The target is YML079W, an uncharacterized protein from the yeast Saccharomyces cerevisiae. The site considered here is built from strands, neighboring loops and a stretch of helix, and it mixes aromatic side chains with charged ones.

Target sequence: MSANVQEAANAAIEPASFVKVPMPEPPSSLQQLINDWQLIKHREGGYFKETDRSPYTMEVEKPVNGGSGNTEMVTRNQSTLIYYLLTPDSPIGKFHKNINRIIHILQRGKGQYVLVYPDGQVKSFKVGFDYKNGEVSQWVVPGGVFKASFLLPNEEFDNGFLISEVVVPGFDFEDHTFLKGEDELKHLVGPEKAAELAFLA

Starting minibinder, 88 residues long: MTEKEDKLDDMVTFLSMMSLADAIEQLGQYLFKKLKSGEVTEKEAEELMEKLSKKLKERNGEGKKISLEEFKKRVREKMKEFEEKAKQ

Predicted structure:
């Protein structure tokens, strides 16, 4: 399974200089794409735009108050679709998680994902079309798993990293949580690993 | 309160990145549900509509063509549509 490759993944986490110190602006080709597709810069990293939201809805069960074991029924669009882009001026998607699983599909360029599981396990894998060298081009992040990403240098797309994300049931902001800083990361993975991953929090 | 404020700010951010039509519909659905339950007050609803309208105006020219009052009107119309659907 190409999506299962990430369970065995152990890619080293070695961010390039423009990940550590982002550039002031994207390359002109990527700026043109951002303008043409009207992508919106996100304060937690990257550029994105929702391109589809299914008009069909469904009822889903959602936990109430986080600890009671009680649930409530909520309405969601059946699916949503976005573009998401990392660039040298915005090269990091900071750690966040969703209640529901998210399907990711590579469009162009190269990047790296870091997953932090609820039990504190950390996995990392490279994204690209070079499957013979362990790159993946489709991957699914399970619900409840923190994910972050960062741009890898590449000439094929002027140091850009463009993907599509599909969420089923569709995205709702109430299902989304950002990691609340390095302290939360320390509680999940311990202080040594948290220091290594701090640039993503 | 800080947790609630963070969630509302996140919601405005995510809505501001949708089309104008989808943003209005999603905010209308949210407000219909949360005003009825009491989780959101009318004052908070007005503040949310104002914040989203401002962000949409900053994003593109379509947002500058619609006044805050017309934006609020459209959101309120969507709230009524969801109320009518809920009766069926």
């Amino acid at each position: 399974m190409s999506a299962n490759v990430q369970e065995a993944a152990n890619a080293a986490i070695e961010p390039a200089s423009f990940v550590k110190v982002p550039m002031p602006e994207p390359p002109s080709s990527l700026q043109q794409l951002i303008n043409d597709w009207q992508l919106i810069k996100h304060r937690e990293g990257g550029y994105f735009k929702e391109t589809d939201r299914s008009p069909y809805t469904m009822e889903v069960e959602k936990p109430v108050n986080g600890g009671s074991g009680n649930t409530e029924m909520v309405t969601r669009n059946q699916s949503t679709l976005i573009y998401y882009l990392l660039t040298p001026d915005s090269p990091i998607g900071k750690f966040h998680k969703n209640i529901n699983r998210i399907i990711h599909i590579l469009q162009r360029g190269k990047g790296q994902y870091v997953l932090v599981y609820p039990d504190g396990q950390v996995k990392s894998f490279k994204v690209g079309f070079d499957y013979k060298n362990g790159e993946v081009s489709q991957w699914v992040v399970p619900g409840g798993v923190f994910k972050a990403s960062f741009l890898l240098p590449n000439e094929e797309f002027d140091n850009g990293f463009l993907i599509s994300e599909v969420v089923v049931p569709g995205f709702d902001f109430e299902d989304h949580t950002f990691l609340k800083g390095e302290d939360e990361l320390k509680h999940l993975v311990g202080p040594e690993k948290a220091a290594e991953l701090a640039f993503l929090a | 309160m800080t947790e609630k404020e963070d969630k509302l700010d996140d919601m405005v951010t995510f809505l501001s990145m949708m089309s104008l039509a989808d943003a209005i519909e999603q905010l209308g659905q949210y407000l219909f549900k949360k005003l009825k339950s009491g989780e959101v007050t009318e004052k908070e609803a007005e503040e949310l509509m104002e914040k989203l309208s401002k962000k949409l105006k900053e994003r593109n020219g379509e947002g500058k063509k619609i006044s805050l009052e017309e934006f609020k009107k459209r959101v309120r119309e969507k709230m009524k549509e969801f109320e009518e659907k809920a009766k069926q």

The binder's first helix lies against the target's Ile40, His42, Arg43, Phe48, Phe171, Phe173, His176 and Phe178. Its second helix faces the target's Glu50, Arg53, Phe173 and Glu174. All structures and outcomes here come from computer prediction, with nothing measured in an experiment. Each round makes one or more replacements in the working design, the highest-ranked variant so far, and is judged against it.

What does M17W/R59M do to the starting design? The variant ranks lower and is set aside. The binder's Met17, in the first helix, rests against the target's Ile40, His42 and Phe48, and its loop residue Arg59 also touches Ile40. After the replacements, the binder cannot be placed reliably on the target. Tryptophan may be too bulky for this spot, although the loss of the arginine could also contribute.

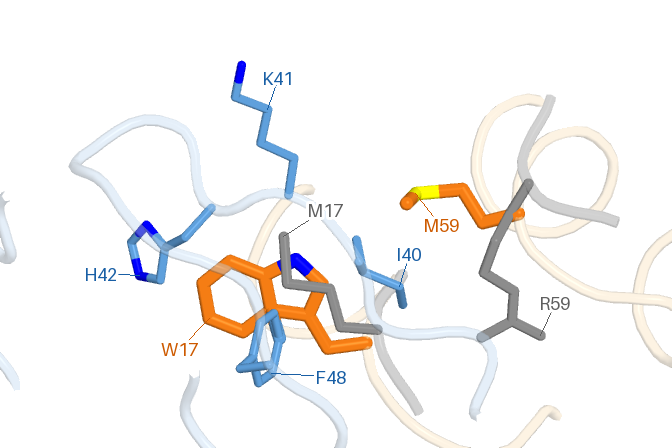
M17W/R59M near the target's Ile40, His42 and Phe48, with old side chains in gray, new ones in orange and target residues in blue. The close-ups each come from a single predicted structure, whose polar contacts are dashed; some don't hold up in repeat predictions, and the text doesn't count them.

How does M11L/F14Y fare? It ranks about the same, so the starting sequence remains the working design. In the binder's first helix, Leu11 touches the target's Phe173 just as methionine does. The binder's Phe14 nestles among the target's Phe48, Phe171, Phe173, His176 and Phe178, whereas tyrosine keeps only Phe48 and Phe171. New contacts elsewhere, including a salt bridge from the binder's Asp6 to the target's Arg43, may compensate.

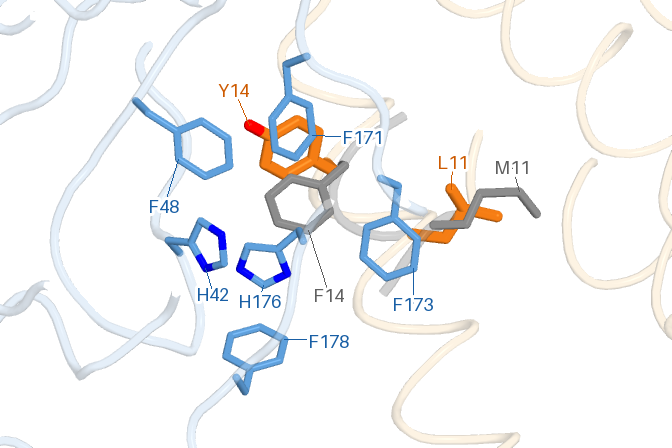
M11L/F14Y beside the target's Phe48, Phe171, Phe173, His176 and Phe178.

What comes of M11V/Q29T/Y30I? This combination is predicted to diminish binding sharply, and it is dropped. Beforehand, the binder's Met11 and Tyr30 meet the target's Phe173 from the first and second helices, while its Gln29 has no consistent partner. Afterward, no dependable arrangement of the complex emerges. All the new side chains branch close to the backbone, which can weaken helices and limit reach, but the blame cannot be assigned to any single one.

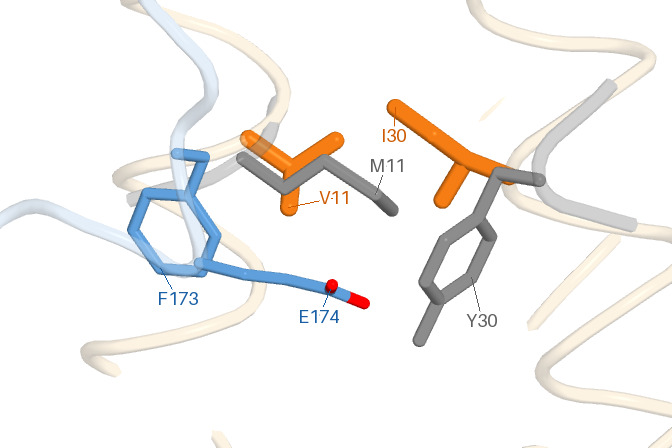
M11V/Y30I with the target's Phe173 and Glu174.

And Q26D, in the second helix? It ranks far lower and is not kept. The binder's Gln26 lies against the target's Arg53, so a negative aspartate might seem a natural partner, yet the binder's position becomes uncertain. Aspartate is shorter than glutamine and less suited to a helix, and it might also be repelled by the target's Glu50. Any of these could outweigh attraction to the arginine.

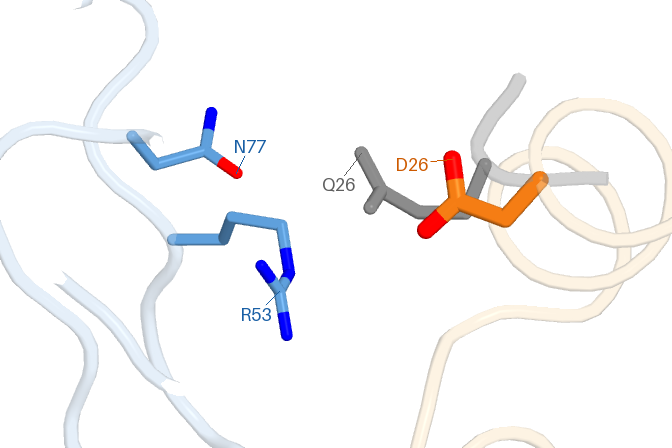
Q26D alongside the target's Arg53 and Asn77.

Where does M17V land? It ranks far higher and becomes the working design. The binder's Val17 retains methionine's contacts with the target's Ile40 and Phe48, exchanges His42 for Lys49, and forms a backbone-to-backbone hydrogen bond with the target's Glu50. The binder's Gln26 also gains a hydrogen bond to the target's Asn77. A smaller nonpolar side chain plausibly lets the first helix settle close enough to the target's strand for their backbones to meet, a reading that also fits the tryptophan result.

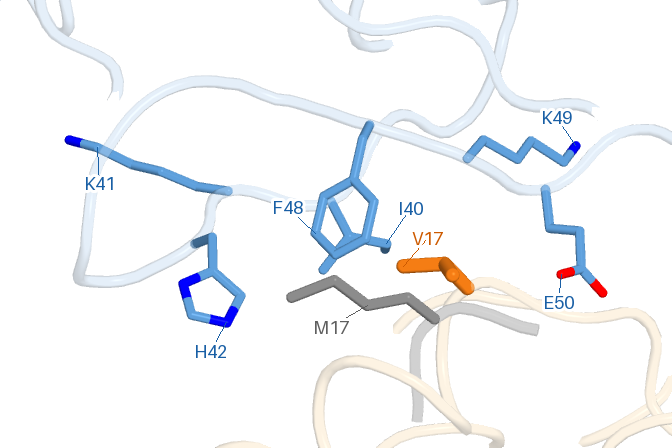
M17V among the target's Ile40, His42, Phe48, Lys49 and Glu50.

With valine in place, what is the effect of D6W? The ranking hardly moves, and the working design keeps its aspartate. Old and new side chains alike only graze the target's Arg43 from the first helix, although the binder's Asp9 picks up a salt bridge to that arginine. The large ring apparently finds little surface to cover here.

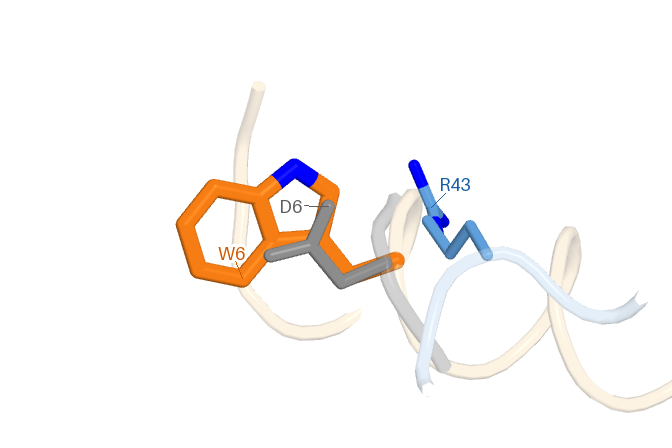
D6W next to the target's Arg43.

What happens with K7R/M11L/V17A, all in the first helix? Together they are predicted to boost binding, and all are carried forward. Where lysine only brushes the target's Phe173, the binder's Arg7 lies against it and hydrogen-bonds to the target backbone at Phe173 and His176. The binder's Leu11 stays on Phe173, and its Tyr30 returns to that ring. Its Ala17 gives up the target's Lys49 but keeps Ile40, Phe48 and the backbone bond to Glu50. Arginine's new bonds are a tempting explanation, but this round does not separate the contributions.

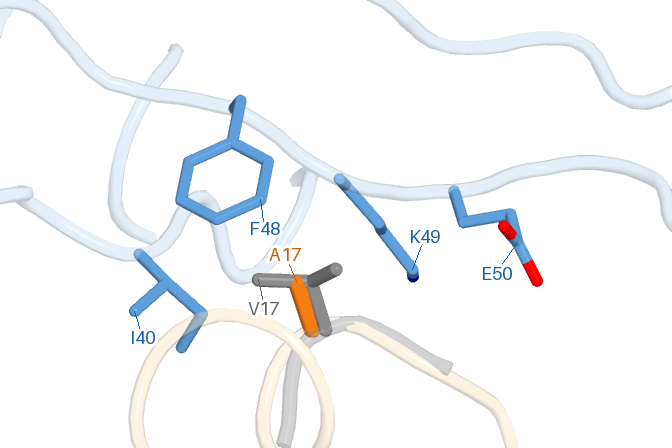
V17A with the target's Ile40, Phe48, Lys49 and Glu50.

How does D10T/S16L compare with this new working design? It comes out roughly level and is not adopted. In the first helix, the binder's Thr10 offers the target's Arg43 a hydrogen bond in place of aspartate's salt bridge, and it still touches Phe173 but no longer Phe178. The binder's Leu16 leans on the target's Ile40, which serine scarcely reaches. With the binder's Asp6 taking over the salt bridge, gains and losses may cancel.

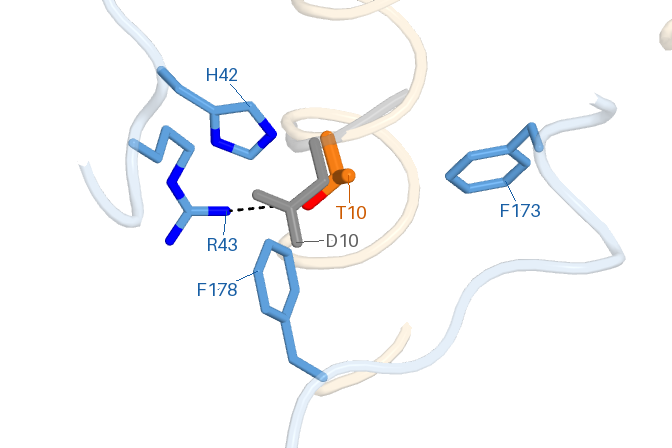
D10T near the target's His42, Arg43, Phe173 and Phe178.

What about D6Q/S16I, on the same helix? Predicted binding is essentially unchanged, so the working design stands. The binder's Gln6 adds a hydrogen bond to its contact with the target's Arg43, whose salt bridge shifts from the binder's Asp10 to Asp9. The binder's Ile16 meets the target's Ile40 more fully than serine does. As with leucine, the added nonpolar contact brings no evident benefit in this combination.

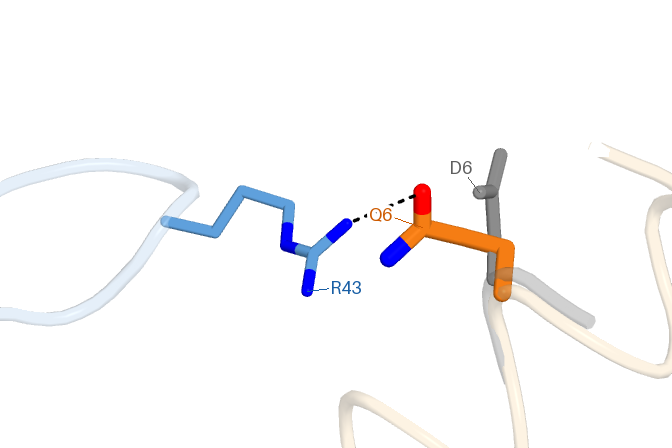
D6Q beside the target's Arg43.

How does the design respond to F14N/D22S? Its rank holds about steady, and neither replacement is retained. The binder's Asn14 still reaches the target's Phe48, Phe171 and Phe173, but loses His176 and Phe178. In the second helix, the binder's Asp22 touches the target's Arg53 and sits near the similarly charged Glu50, while serine makes only faint contact with either. Relief of that repulsion might offset the lost aromatic packing, or both effects might simply be small.

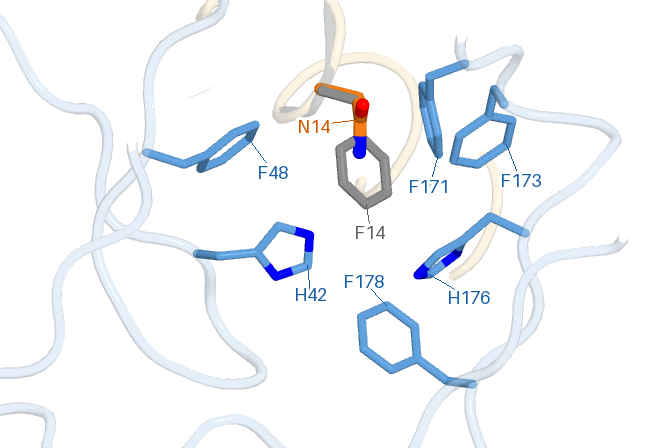
F14N amid the target's Phe48, Phe171, Phe173, His176 and Phe178.

What follows from R7K/L11M/F14Y? The set ranks lower and is discarded. The binder's Lys7 lacks arginine's hydrogen bonds to the target backbone and merely skims His176, while its Met11 remains on the target's Phe173. Its Tyr14 gains a hydrogen bond to the target's Glu50 but leaves His176 and Phe178. A looser hold on the target from Phe173 to Phe178 could explain the decline, though no single replacement is isolated.

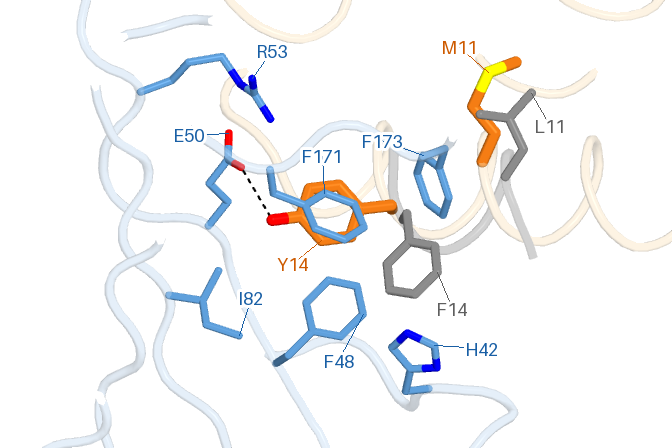
L11M/F14Y with the target's Phe48, Glu50, Phe171 and Phe173.

What does R7V do on its own? It makes no appreciable difference to predicted binding, and arginine stays. The binder's Val7 still touches the target's Phe173, but its side chain cannot form hydrogen bonds. Arginine's bonds to the target backbone therefore look dispensable, a caution against crediting them with the earlier gain. Contact with the ring, which valine and arginine share and lysine hardly makes, may matter more.

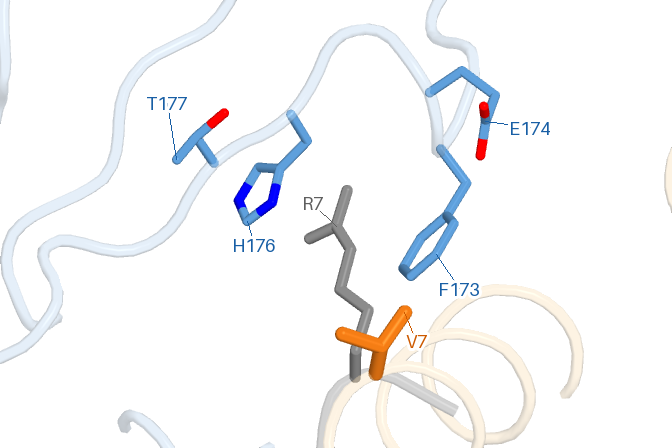
R7V near the target's Phe173, Glu174, His176 and Thr177.

And L11W, one helical turn along? This replacement is predicted to diminish binding, so leucine remains. Both side chains touch the target's Phe173, but with tryptophan the binder's Asp6, Thr13 and Phe14 lose contact with the target's Arg43, His42 and Phe178, respectively. The bulky ring probably nudges the first helix out of position, showing how a residue can keep its own partner while costing its neighbors theirs.

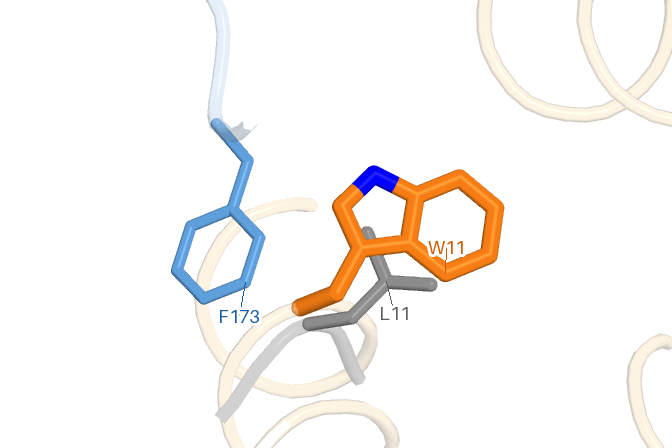
L11W against the target's Phe173.

How does D6E/D22N turn out? It ranks slightly higher and becomes the working design. The binder's Glu6, one carbon longer than aspartate, adds a salt bridge to its contact with the target's Arg43, though it also approaches the negative Glu44. The binder's Asn22 stays against the target's Arg53 without placing a negative charge beside Glu50. Either change in charge pairing could account for the small gain.

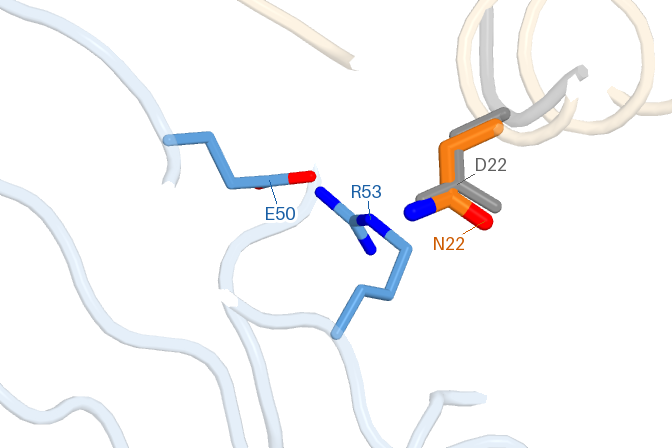
D22N beside the target's Glu50 and Arg53.

What is the result of D10L? The variant ranks about level and is not taken up. The binder's Leu10 preserves the contacts with the target's Phe173 and Phe178 but gives up the salt bridge to Arg43. That bridge seems expendable, as it does with threonine, perhaps because an acidic residue at binder position 6 can serve the same arginine.

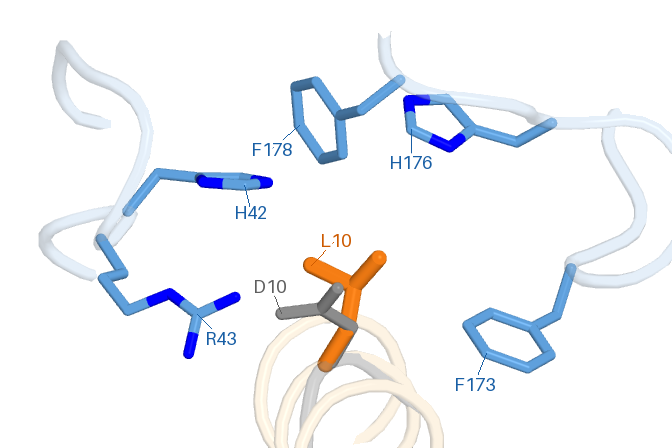
D10L among the target's Arg43, Phe173, His176 and Phe178.

Turning to the second helix, what does K34Y bring? Predicted binding stays much the same, and the working design keeps lysine. The salt bridge from the binder's Lys34 to the target's Glu174 gives way to a tyrosine that lies along the glutamate and hydrogen-bonds to it. Meanwhile, the binder's Gln26 loses its hydrogen bond to the target's Arg53. Overall, the exchange appears to be an even one.

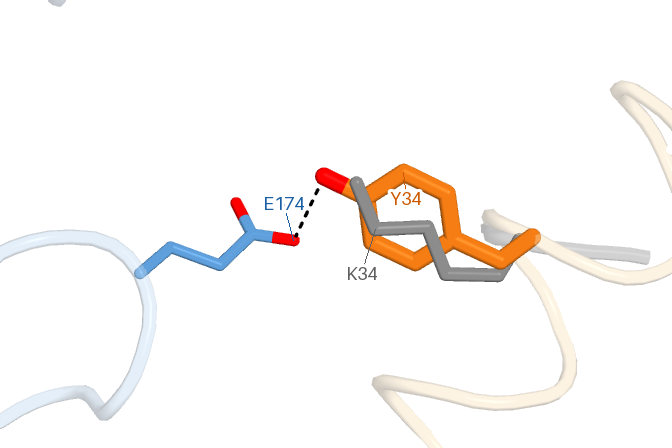
K34Y next to the target's Glu174.

What does V40I do in a binder loop? The rank is virtually unaffected, and valine is retained. Neither side chain has a lasting contact with the target, so an extra carbon would be expected to matter little. Some charge pairings shift elsewhere, including loss of the salt bridge between the binder's Lys33 and the target's Glu72, but the contacts do not explain why.

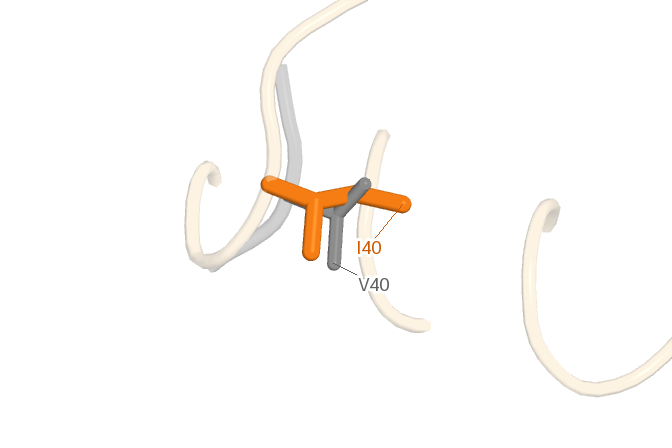
V40I in the binder, with no target residue close enough to be drawn.

The best design overall is the one reached with D6E/D22N. It differs from the start by D6E/K7R/M11L/M17A/D22N, ranks far higher, and has a confidently predicted interface.

Final sequence: MTEKEERLDDLVTFLSAMSLANAIEQLGQYLFKKLKSGEVTEKEAEELMEKLSKKLKERNGEGKKISLEEFKKRVREKMKEFEEKAKQ

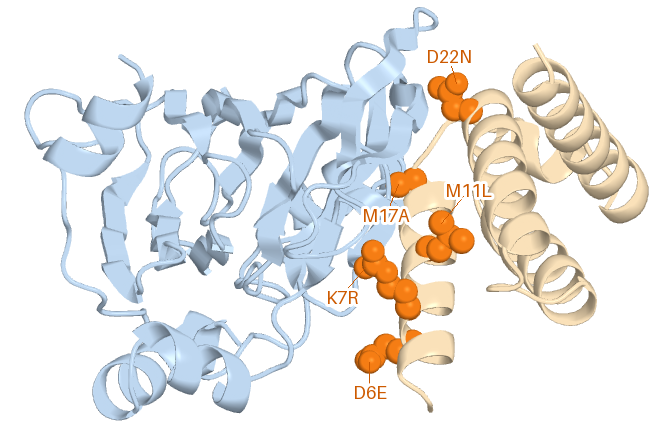
The final complex, with the target in pale blue, the binder in pale orange and side chains that differ from the start as orange spheres.

For this target, the predictions most clearly favor a small nonpolar residue at binder position 17, valine or alanine, resting on the target's Ile40 and Phe48 while its backbone bonds to Glu50. Around the target's Phe173, they favor a side chain at binder position 7 that reaches the ring, such as arginine or valine, and a medium-sized nonpolar one such as leucine at position 11. The binder's Phe14 and Tyr30 complete this aromatic patch in the best design, although tyrosine and asparagine at position 14 are tolerated in some combinations.

On the polar side, the predictions favor keeping the binder's Gln26 against the target's Arg53 and Asn77. They also slightly prefer the combination of glutamate at binder position 6, facing the target's Arg43, and neutral asparagine at position 22, near its Glu50. Binder positions 10, 16, 34 and 40 appear permissive toward the replacements tried. The predictions argue against aspartate at binder position 26 and tryptophan at 11 and, less certainly because the replacements come in groups, against a bulky residue at 17 or side chains branched near the backbone at 11, 29 and 30 together.